Designing a small helical binder for a bacterial thioredoxin-like protein

A phenylalanine sat in a loop on the target's surface, its ring next to a methionine side chain. The target was a bacterial thioredoxin-like fold domain-containing protein, and the binder a 91-residue minibinder. All structures and outcomes here were computed, and none was confirmed by experiment.

Target sequence: MKIEILGTGCAKCNLLEQTTRSAADKLGVPYQLEHIRDIREFARRGVMFTPALVVDGEVLVAGKSPSEAEVSRLLATAAKRAGGR

Starting binder: SEDMAEFYRLLRNRENISEKDMERLLRLYNRMIRKARRELTDETIQDAWSIHQAIQDIFQEQKFSPKLKRRFFRLGREFMKVILEYDKALQ

Predicted starting complex, target first:
């Protein structure tokens, strides 16, 4: 599972990263997390509003910092699709 | 620059931005987007992004007429194109 946090380092961006890391650790699947701060990368991905959560190339959240429970649900769904069976 | 100085002056009252002040912020955003398109430099792109982020934050904290929010979204889409032009110019 490849997780990307898009944001230039504001408080909301850091909160989303911390929340996502906590949720992914609790989910227990292998993952790699990168915090992308380059606004050119935002434009390449079609992301106008940050912070954003991107998992395996899919934008799951943009322009807000959701609760850990919501992030956990999003990651669990993404893990099932990536794992196939 | 004089546009960035005006931007910072408007942000001094960030928690109480009027409809008129939001219109001024959107005009500054538009001018900085146009400057970034002409110059395609790290500085102009970062300046435009700073204004973009401030306006986004203000919209999350206060309510404004839907017309102003639509104008912000249109300008945001224009700015994304400028960023992509800059990205291509660096390759």
């Amino acid at each position: 599972m490849k997780i990307e946090i898009l944001g230039t380092g504001c408080a909301k961006c850091n909160l989303l990263e911390q929340t996502t890391r906590s949720a992914a650790d609790k989910l227990g699947v292998p993952y790699q997390l990168e915090h992308i701060r380059d606004i050119r990368e935002f434009a390449r991905r079609g992301v106008m509003f940050t912070p954003a959560l991107v998992v395996d190339g899919e934008v799951l959240v943009a322009g807000k910092s959701p609760s850990e429970a919501e992030v956990s649900r999003l990651l669990a769904t993404a893990a099932k699709r990536a794992g196939g069976r | 620059s004089e546009d960035m100085a005006e931007f910072y002056r408007l942000l001094r009252n960030r928690e109480n931005i009027s409809e008129k002040d939001m219109e001024r912020l959107l005009r500054l955003y538009n001018r900085m987007i146009r400057k970034a398109r002409r110059e395609l430099t790290d500085e102009t792109i970062q300046d435009a992004w700073s204004i973009h982020q401030a306006i986004q934050d203000i919209f999350q904290e206060q309510k404004f007429s839907p017309k102003l929010k639509r104008r912000f979204f249109r300008l945001g889409r224009e700015f994304m194109k400028v960023i992509l032009e800059y990205d291509k110019a660096l390759q």

The phenylalanine was the target's F49, between M48 and T50. Nearby, a target helix displayed I39, R40, F42, A43 and R44. The binder covered both stretches with its third and fourth helices. Every mutation was in the binder, and each mutant was built on and compared with the best design so far, initially the starting one.

The first mutant, F73K, replaced a helix 4 ring that rested on the target's F49. Under F73K, the predicted interface became neither stronger nor weaker. The lysine only grazed the target's M48 and F49, suggesting that this ring was dispensable. The mutation was not kept.

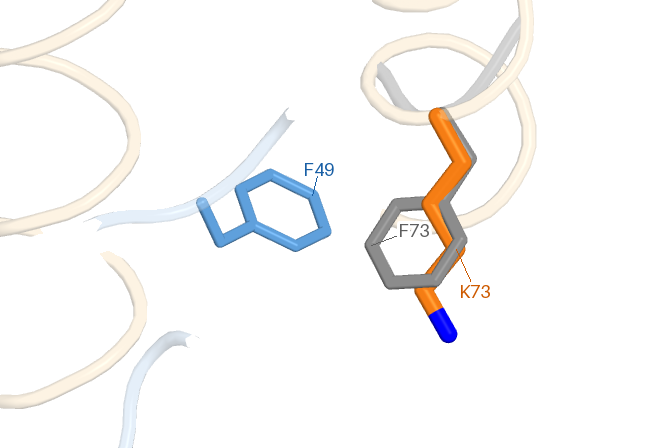
F73K beside the target's F49, with the old side chain in gray, the new one in orange and target residues in blue. The close-ups each come from a single predicted structure, whose polar contacts are dashed; a bond that most other predictions lack is treated as absent in the text.

F72W+F73K+Y86H+D87R changed both helix 4 phenylalanines on the target's F49, a tyrosine on its R40, and an aspartate salt-bridged to its R40 and R44. In silico, the set lowered affinity, and it was dropped. W72 still covered F49, and H86 hydrogen-bonded to R40. R87 paired with the target's E41 but brought positive charge close to R44, a plausible cost even though the binder's D42 picked up a salt bridge to R40.

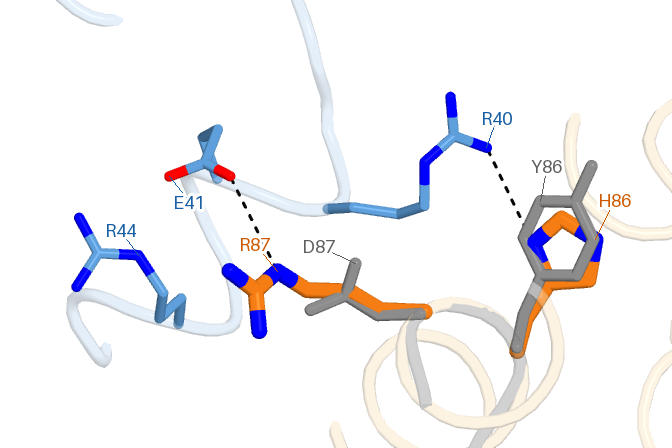
D87R and Y86H with the target's R40, E41 and R44.

In A5E+S50F+Q56E+I83L, the first two positions had no steady target contact. Q56, on helix 3, lay against the target's F49 and hydrogen-bonded to its T50 backbone, while I83, on helix 4, touched its I39, R40 and A43. The short version of the prediction: likely worse binding, so the set was discarded. L83 lost R40 and E56 lost the backbone bond, perhaps because glutamate cannot donate a hydrogen bond as glutamine can. A new bond from the binder's Q53 to the target's T8 apparently did not compensate.

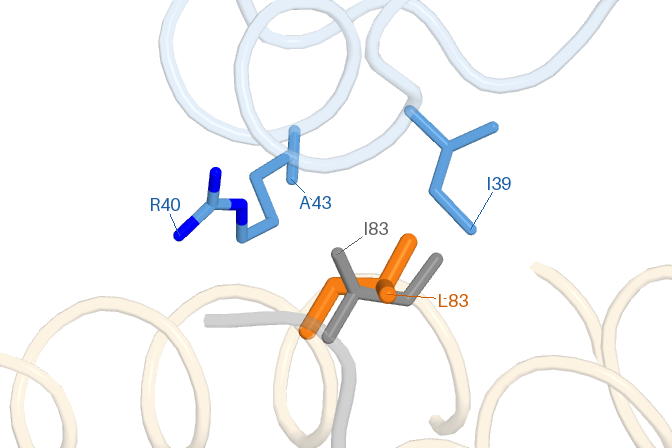
I83L with the target's I39, R40 and A43.

L11M altered a helix 1 leucine with no lasting hold on the target. The L11M variant probably bound as strongly, by the prediction. Methionine made no steady contact either, which would explain it, and leucine stayed.

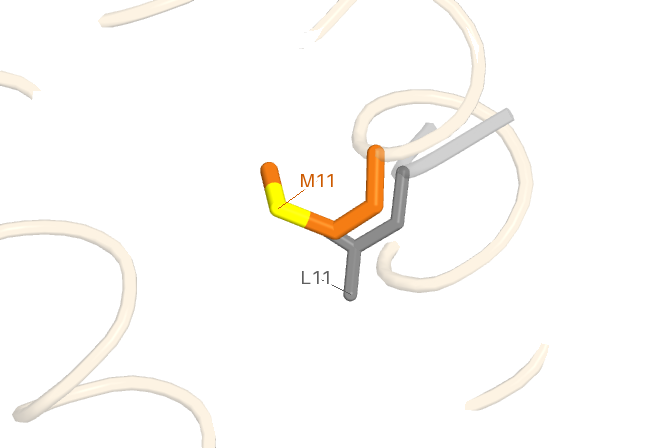
L11M, with no target residue close enough to draw.

I45F exchanged a helix 3 isoleucine that leaned on the target's I39. Predicted binding after I45F was stronger, and this became the best design so far. The phenylalanine met the same I39, and its broader face may have covered that hydrophobic side chain more fully. The gain came despite the binder's D87 losing its salt bridge to the target's R40.

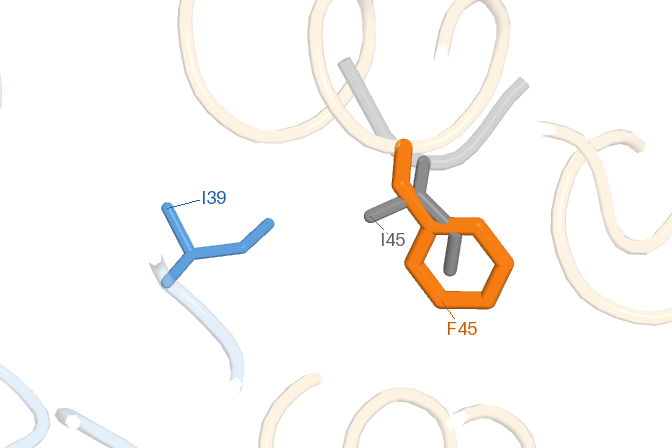
I45F next to the target's I39.

G76K put a long side chain on a helix 4 glycine that just brushed the target's M48. Under G76K, the modelled interface grew neither stronger nor weaker, and glycine was retained. The lysine lay along the target's M48 and F49, and the binder's W49 and F79 also reached M48, while its R77 let go. Extra contacts evidently did not guarantee a gain.

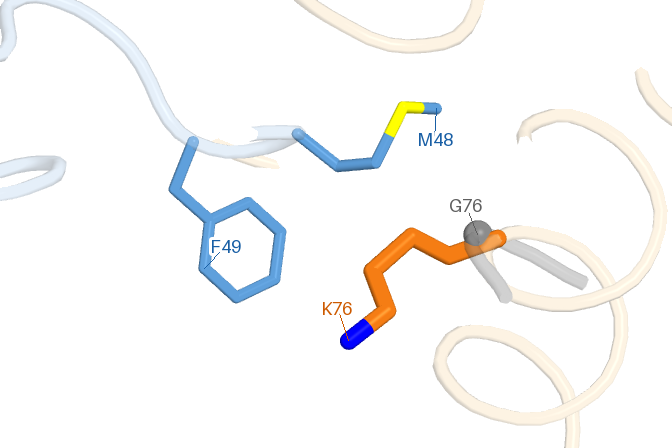
G76K with the target's M48 and F49.

Q56R+F72M+F73I+L84I changed three residues around the target's F49, including the glutamine bonded to the T50 backbone, plus a helix 4 leucine on its A43 and R44. In silico, affinity fell sharply, and the set was rejected. R56 and M72 still touched F49, but R56 bonded to the target's G63 backbone instead of T50. I73 lost contact, I84 only skimmed A43, and the binder's R77 left M48. Thinner packing on both loop and helix may have added up.

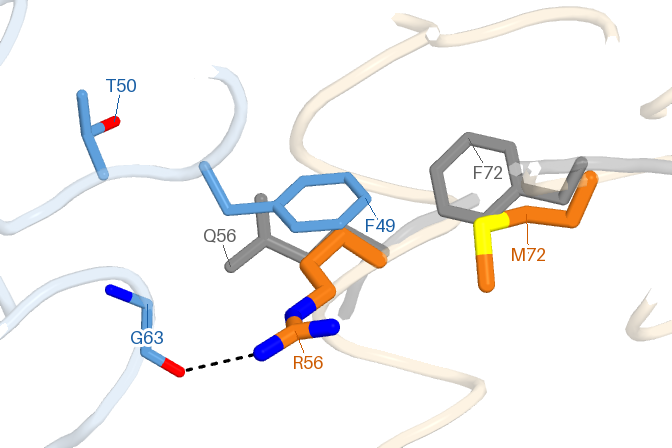
Q56R and F72M with the target's F49, T50 and G63.

R77L+F79L+I83L+L90R ran along helix 4. R77 had rested on the target's M48, F79 had grazed I39, I83 had spanned I39, R40 and A43, and L90 had lain against R40. The computed verdict: likely worse binding, and nothing was carried forward. L77 kept M48, but L83 again lost R40, and R90 set a like charge beside it. The binder's L79 and F45 also came away from I39. Repulsion and looser coverage of the target helix were both plausible causes.

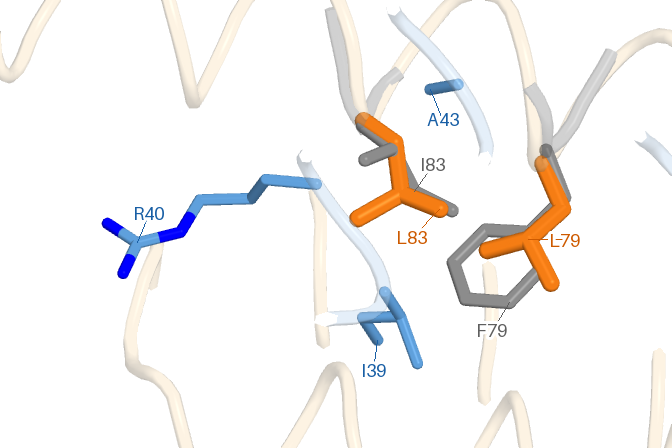
I83L and F79L with the target's I39, R40 and A43.

E2R reversed a charge on helix 1, where the glutamate had no steady partner on the target. The E2R variant was expected to bind about as strongly, and it was set aside. The arginine found no partner either, so the charge presumably mattered little there.

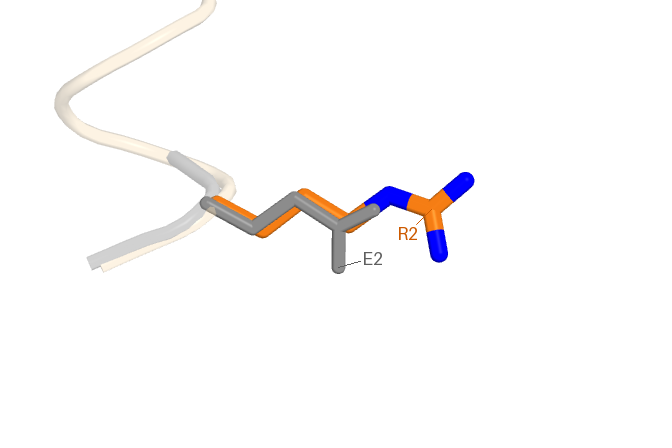
E2R, with no target residue within drawing range.

H52W+D57W+F72A+I83W involved both contact helices. On helix 3, H52 hydrogen-bonded to the target's M48 backbone and touched M48 and F49, while D57 formed a salt bridge with its K12. On helix 4, F72 met F49 and I83 sat on the target helix. Predicted binding afterward was far weaker, and the mutant was abandoned. It could not be placed reliably on the target, so its contacts were unknown. Tryptophan may have been too bulky for the close-fitting positions 52 and 83.

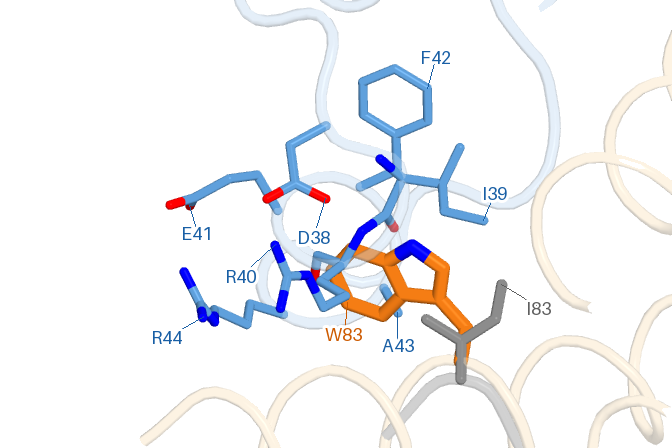
I83W laid onto the earlier design's pose, with the target's D38, I39, R40, E41, F42, A43 and R44.

F72Y+R77L+M80E+Y86L changed helix 4 residues that touched, in order, the target's F49, M48, both A43 and M48, and R40. Under these mutations, the predicted interface became weaker, and they were dropped. Y72 held on to F49, but L77 lost M48, E80 lost A43, and L86 hardly reached R40. Although other binder residues closed in on M48, a carboxylate in this hydrophobic patch was probably a poor substitute for methionine.

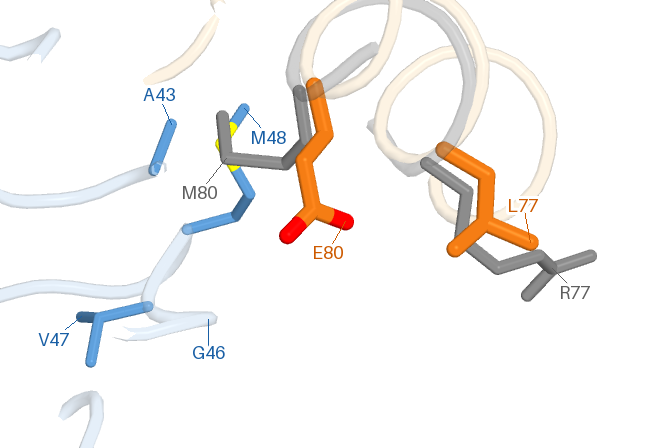
M80E and R77L with the target's A43, G46, V47 and M48.

R77Q removed the charge from the arginine lying on the target's M48. In silico, it did not appreciably alter affinity, and arginine stayed. Glutamine made the same contact, suggesting that M48 used the side chain's carbon stem and had no need of its charge.

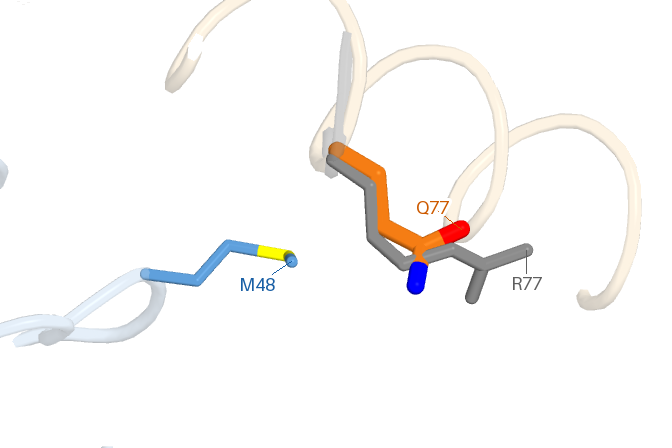
R77Q against the target's M48.

Q53M+Q56M+R77K+L84M replaced two helix 3 glutamines that hydrogen-bonded to the target's T50, along with the arginine on its M48 and the leucine on its A43 and R44. In short, the prediction was worse binding, and the set was left behind. K77 and M84 preserved their contacts and M56 still touched F49, but neither former glutamine bonded to T50. Stripping both polar groups from beside that threonine was the likeliest cost.

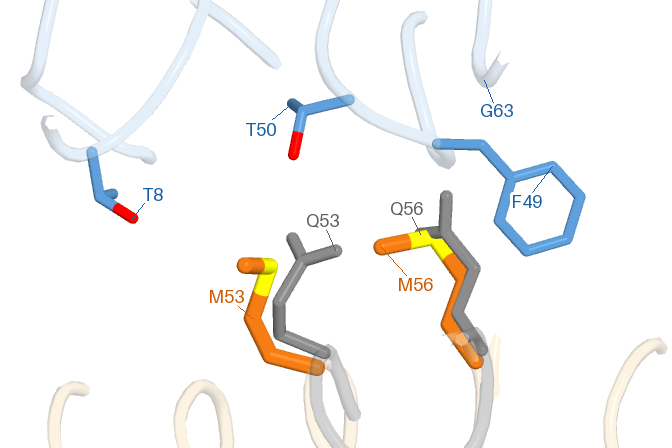
Q56M and Q53M with the target's T8, F49, T50 and G63.

Q53E changed just one of those glutamines bonded to the target's T50. The Q53E variant probably bound as strongly in the model, and it was not adopted. Glutamate bonded to the target's T8 instead, so the link from position 53 to T50 appeared replaceable.

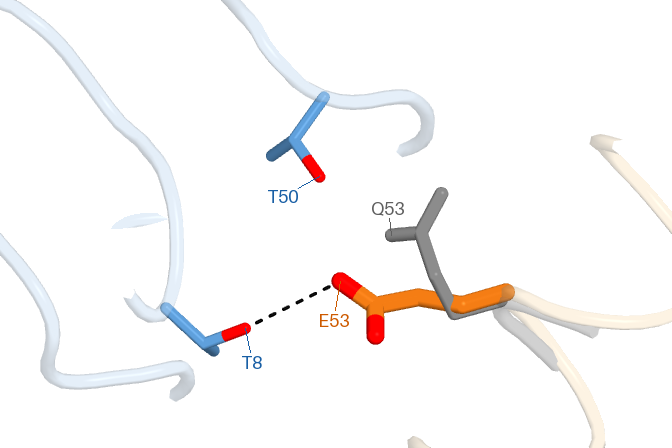
Q53E with the target's T8 and T50.

D57G removed the helix 3 aspartate paired with the target's K12. Computed binding after D57G was about the same, and aspartate remained. Glycine made no steady contact, while the binder's W49 gained a hydrogen bond to the target's T8. The salt bridge may have been worth little, as is common where water competes for the charges.

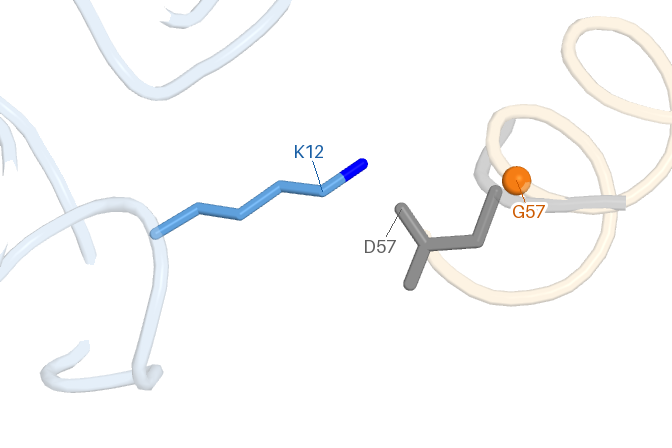
D57G near the target's K12.

E2R+T41K+Q46N+Q53K combined three positions lacking steady target contact, in helix 1, a loop and helix 3, with the glutamine bonded to the target's T50. Under this combination, the predicted interface became stronger, making it the best design so far with all four mutations carried forward. N46 lightly touched the target's I39, and K53 its C10 and T50. Meanwhile the binder's D57 lost K12 and its W49 lost T8. These contacts did not explain the gain. E2R alone had made no clear difference, and the others were never isolated.

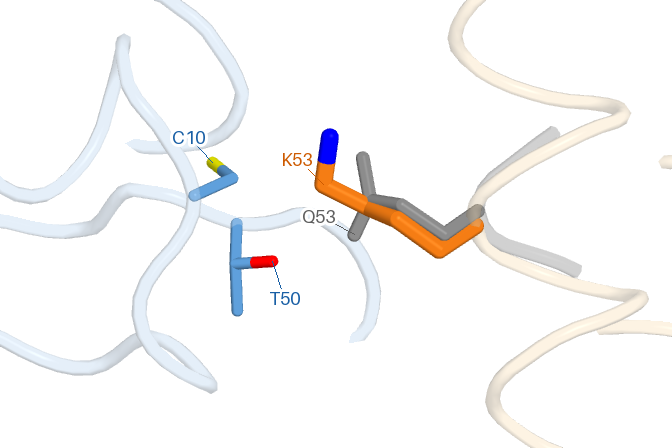
Q53K with the target's C10 and T50.

L28I swapped a helix 2 leucine that made no sustained contact with the target. In silico, L28I left affinity about where it was, and it was not kept. Isoleucine also stayed off the interface, as might be expected for so conservative a change.

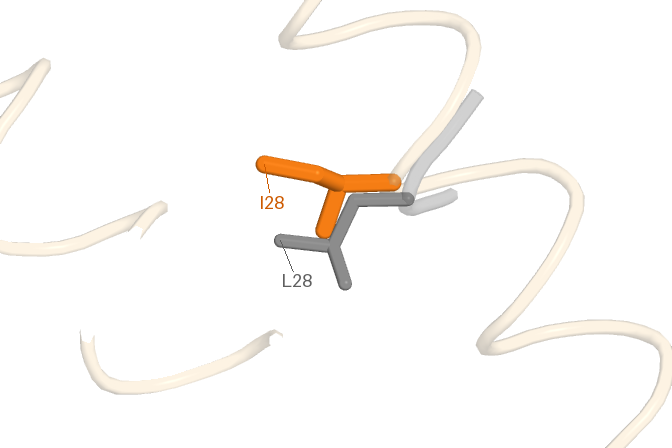
L28I, with no target residue near enough to show.

N46F+F72E+D87P+L90Q replaced the asparagine grazing the target's I39, a ring on its F49, and two helix 4 residues on its R40, of which D87 also paired with R44. The forecast in brief: likely much worse binding, so the set was discarded. No trustworthy bound arrangement emerged. Proline could have disrupted helix 4 while removing the salt bridge, and glutamate would have been a poor partner for F49, but neither effect was tested alone.

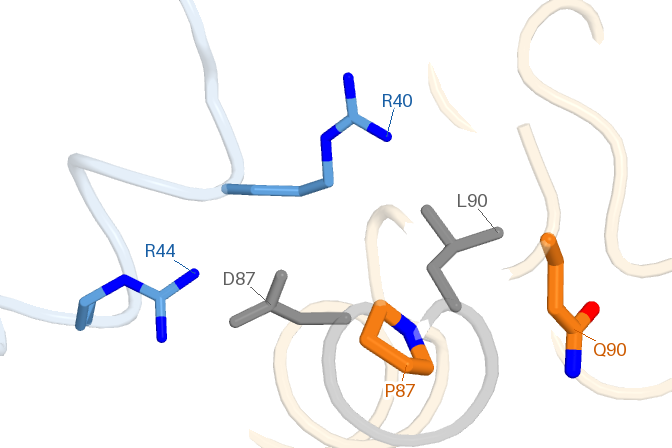
D87P and L90Q with the target's R40 and R44.

Q56Y+G76I+Y86R+L90Q changed the glutamine on the target's F49 and T50 backbone, the glycine near its M48, and two residues flanking its R40. The variant was predicted to bind far less strongly and was rejected. Y56 touched F49 but traded the T50 bond for one to the target's G63 backbone, and the binder's Q60 lost its bonds to G63 and K12. I76 lay on M48 and F49, while the binder's H52 came off F49. Q90 bonded to R40, but R86 lost contact. The bulkier residues may have displaced well-placed neighbors around the loop.

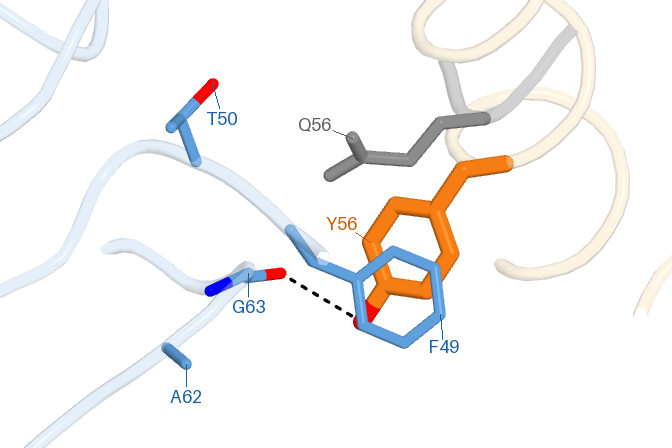
Q56Y with the target's F49, T50, A62 and G63.

The best design overall was E2R+T41K+I45F+Q46N+Q53K. It had a confidently modelled interface and was predicted to bind more strongly than the start.

Final binder: SRDMAEFYRLLRNRENISEKDMERLLRLYNRMIRKARRELKDETFNDAWSIHKAIQDIFQEQKFSPKLKRRFFRLGREFMKVILEYDKALQ

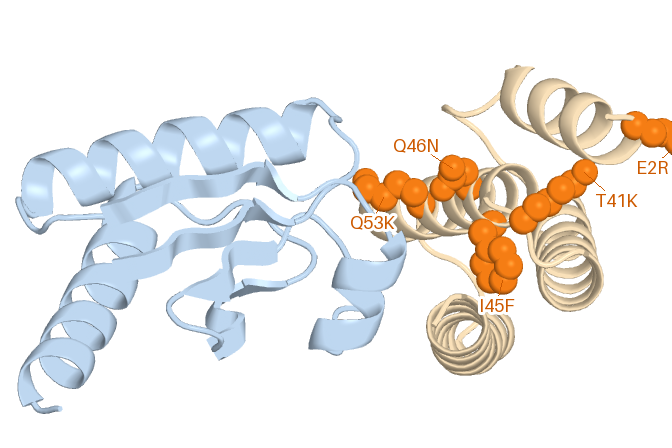
The final complex, with the target in pale blue, the binder in pale orange and side chains that differ from the start as orange spheres.

On the target's loop, the predictions favored hydrophobic cover for M48 and F49, edged with hydrogen bonds to the backbone. The binder's F72 and M80 supplied cover, while H52, Q56 and Q60 bonded to the backbone at the target's M48, T50 and G63. Every replacement of Q56 lost the T50 bond and fared worse, though always alongside other mutations. The binder's positions 57, 73, 76 and 77 each tolerated a single substitution, and position 53 did not need glutamine.

On the target's helix, the predictions favored large hydrophobic residues near I39: the binder's W49, which also touched F42, and phenylalanine at 45. I45F was the only gain traced to one mutation, although its I39 contact was not a firm feature of the final complex. They also favored keeping the binder's I83 and L84 on the target's A43, Y86 and L90 along R40, and an acidic D87 facing R44. The things to avoid, all inferred from combined mutants, were positive charge beside the target's R40 and R44, acids on its M48 and F49, proline within helix 4, and much bulkier side chains at binder positions 52, 56 and 83.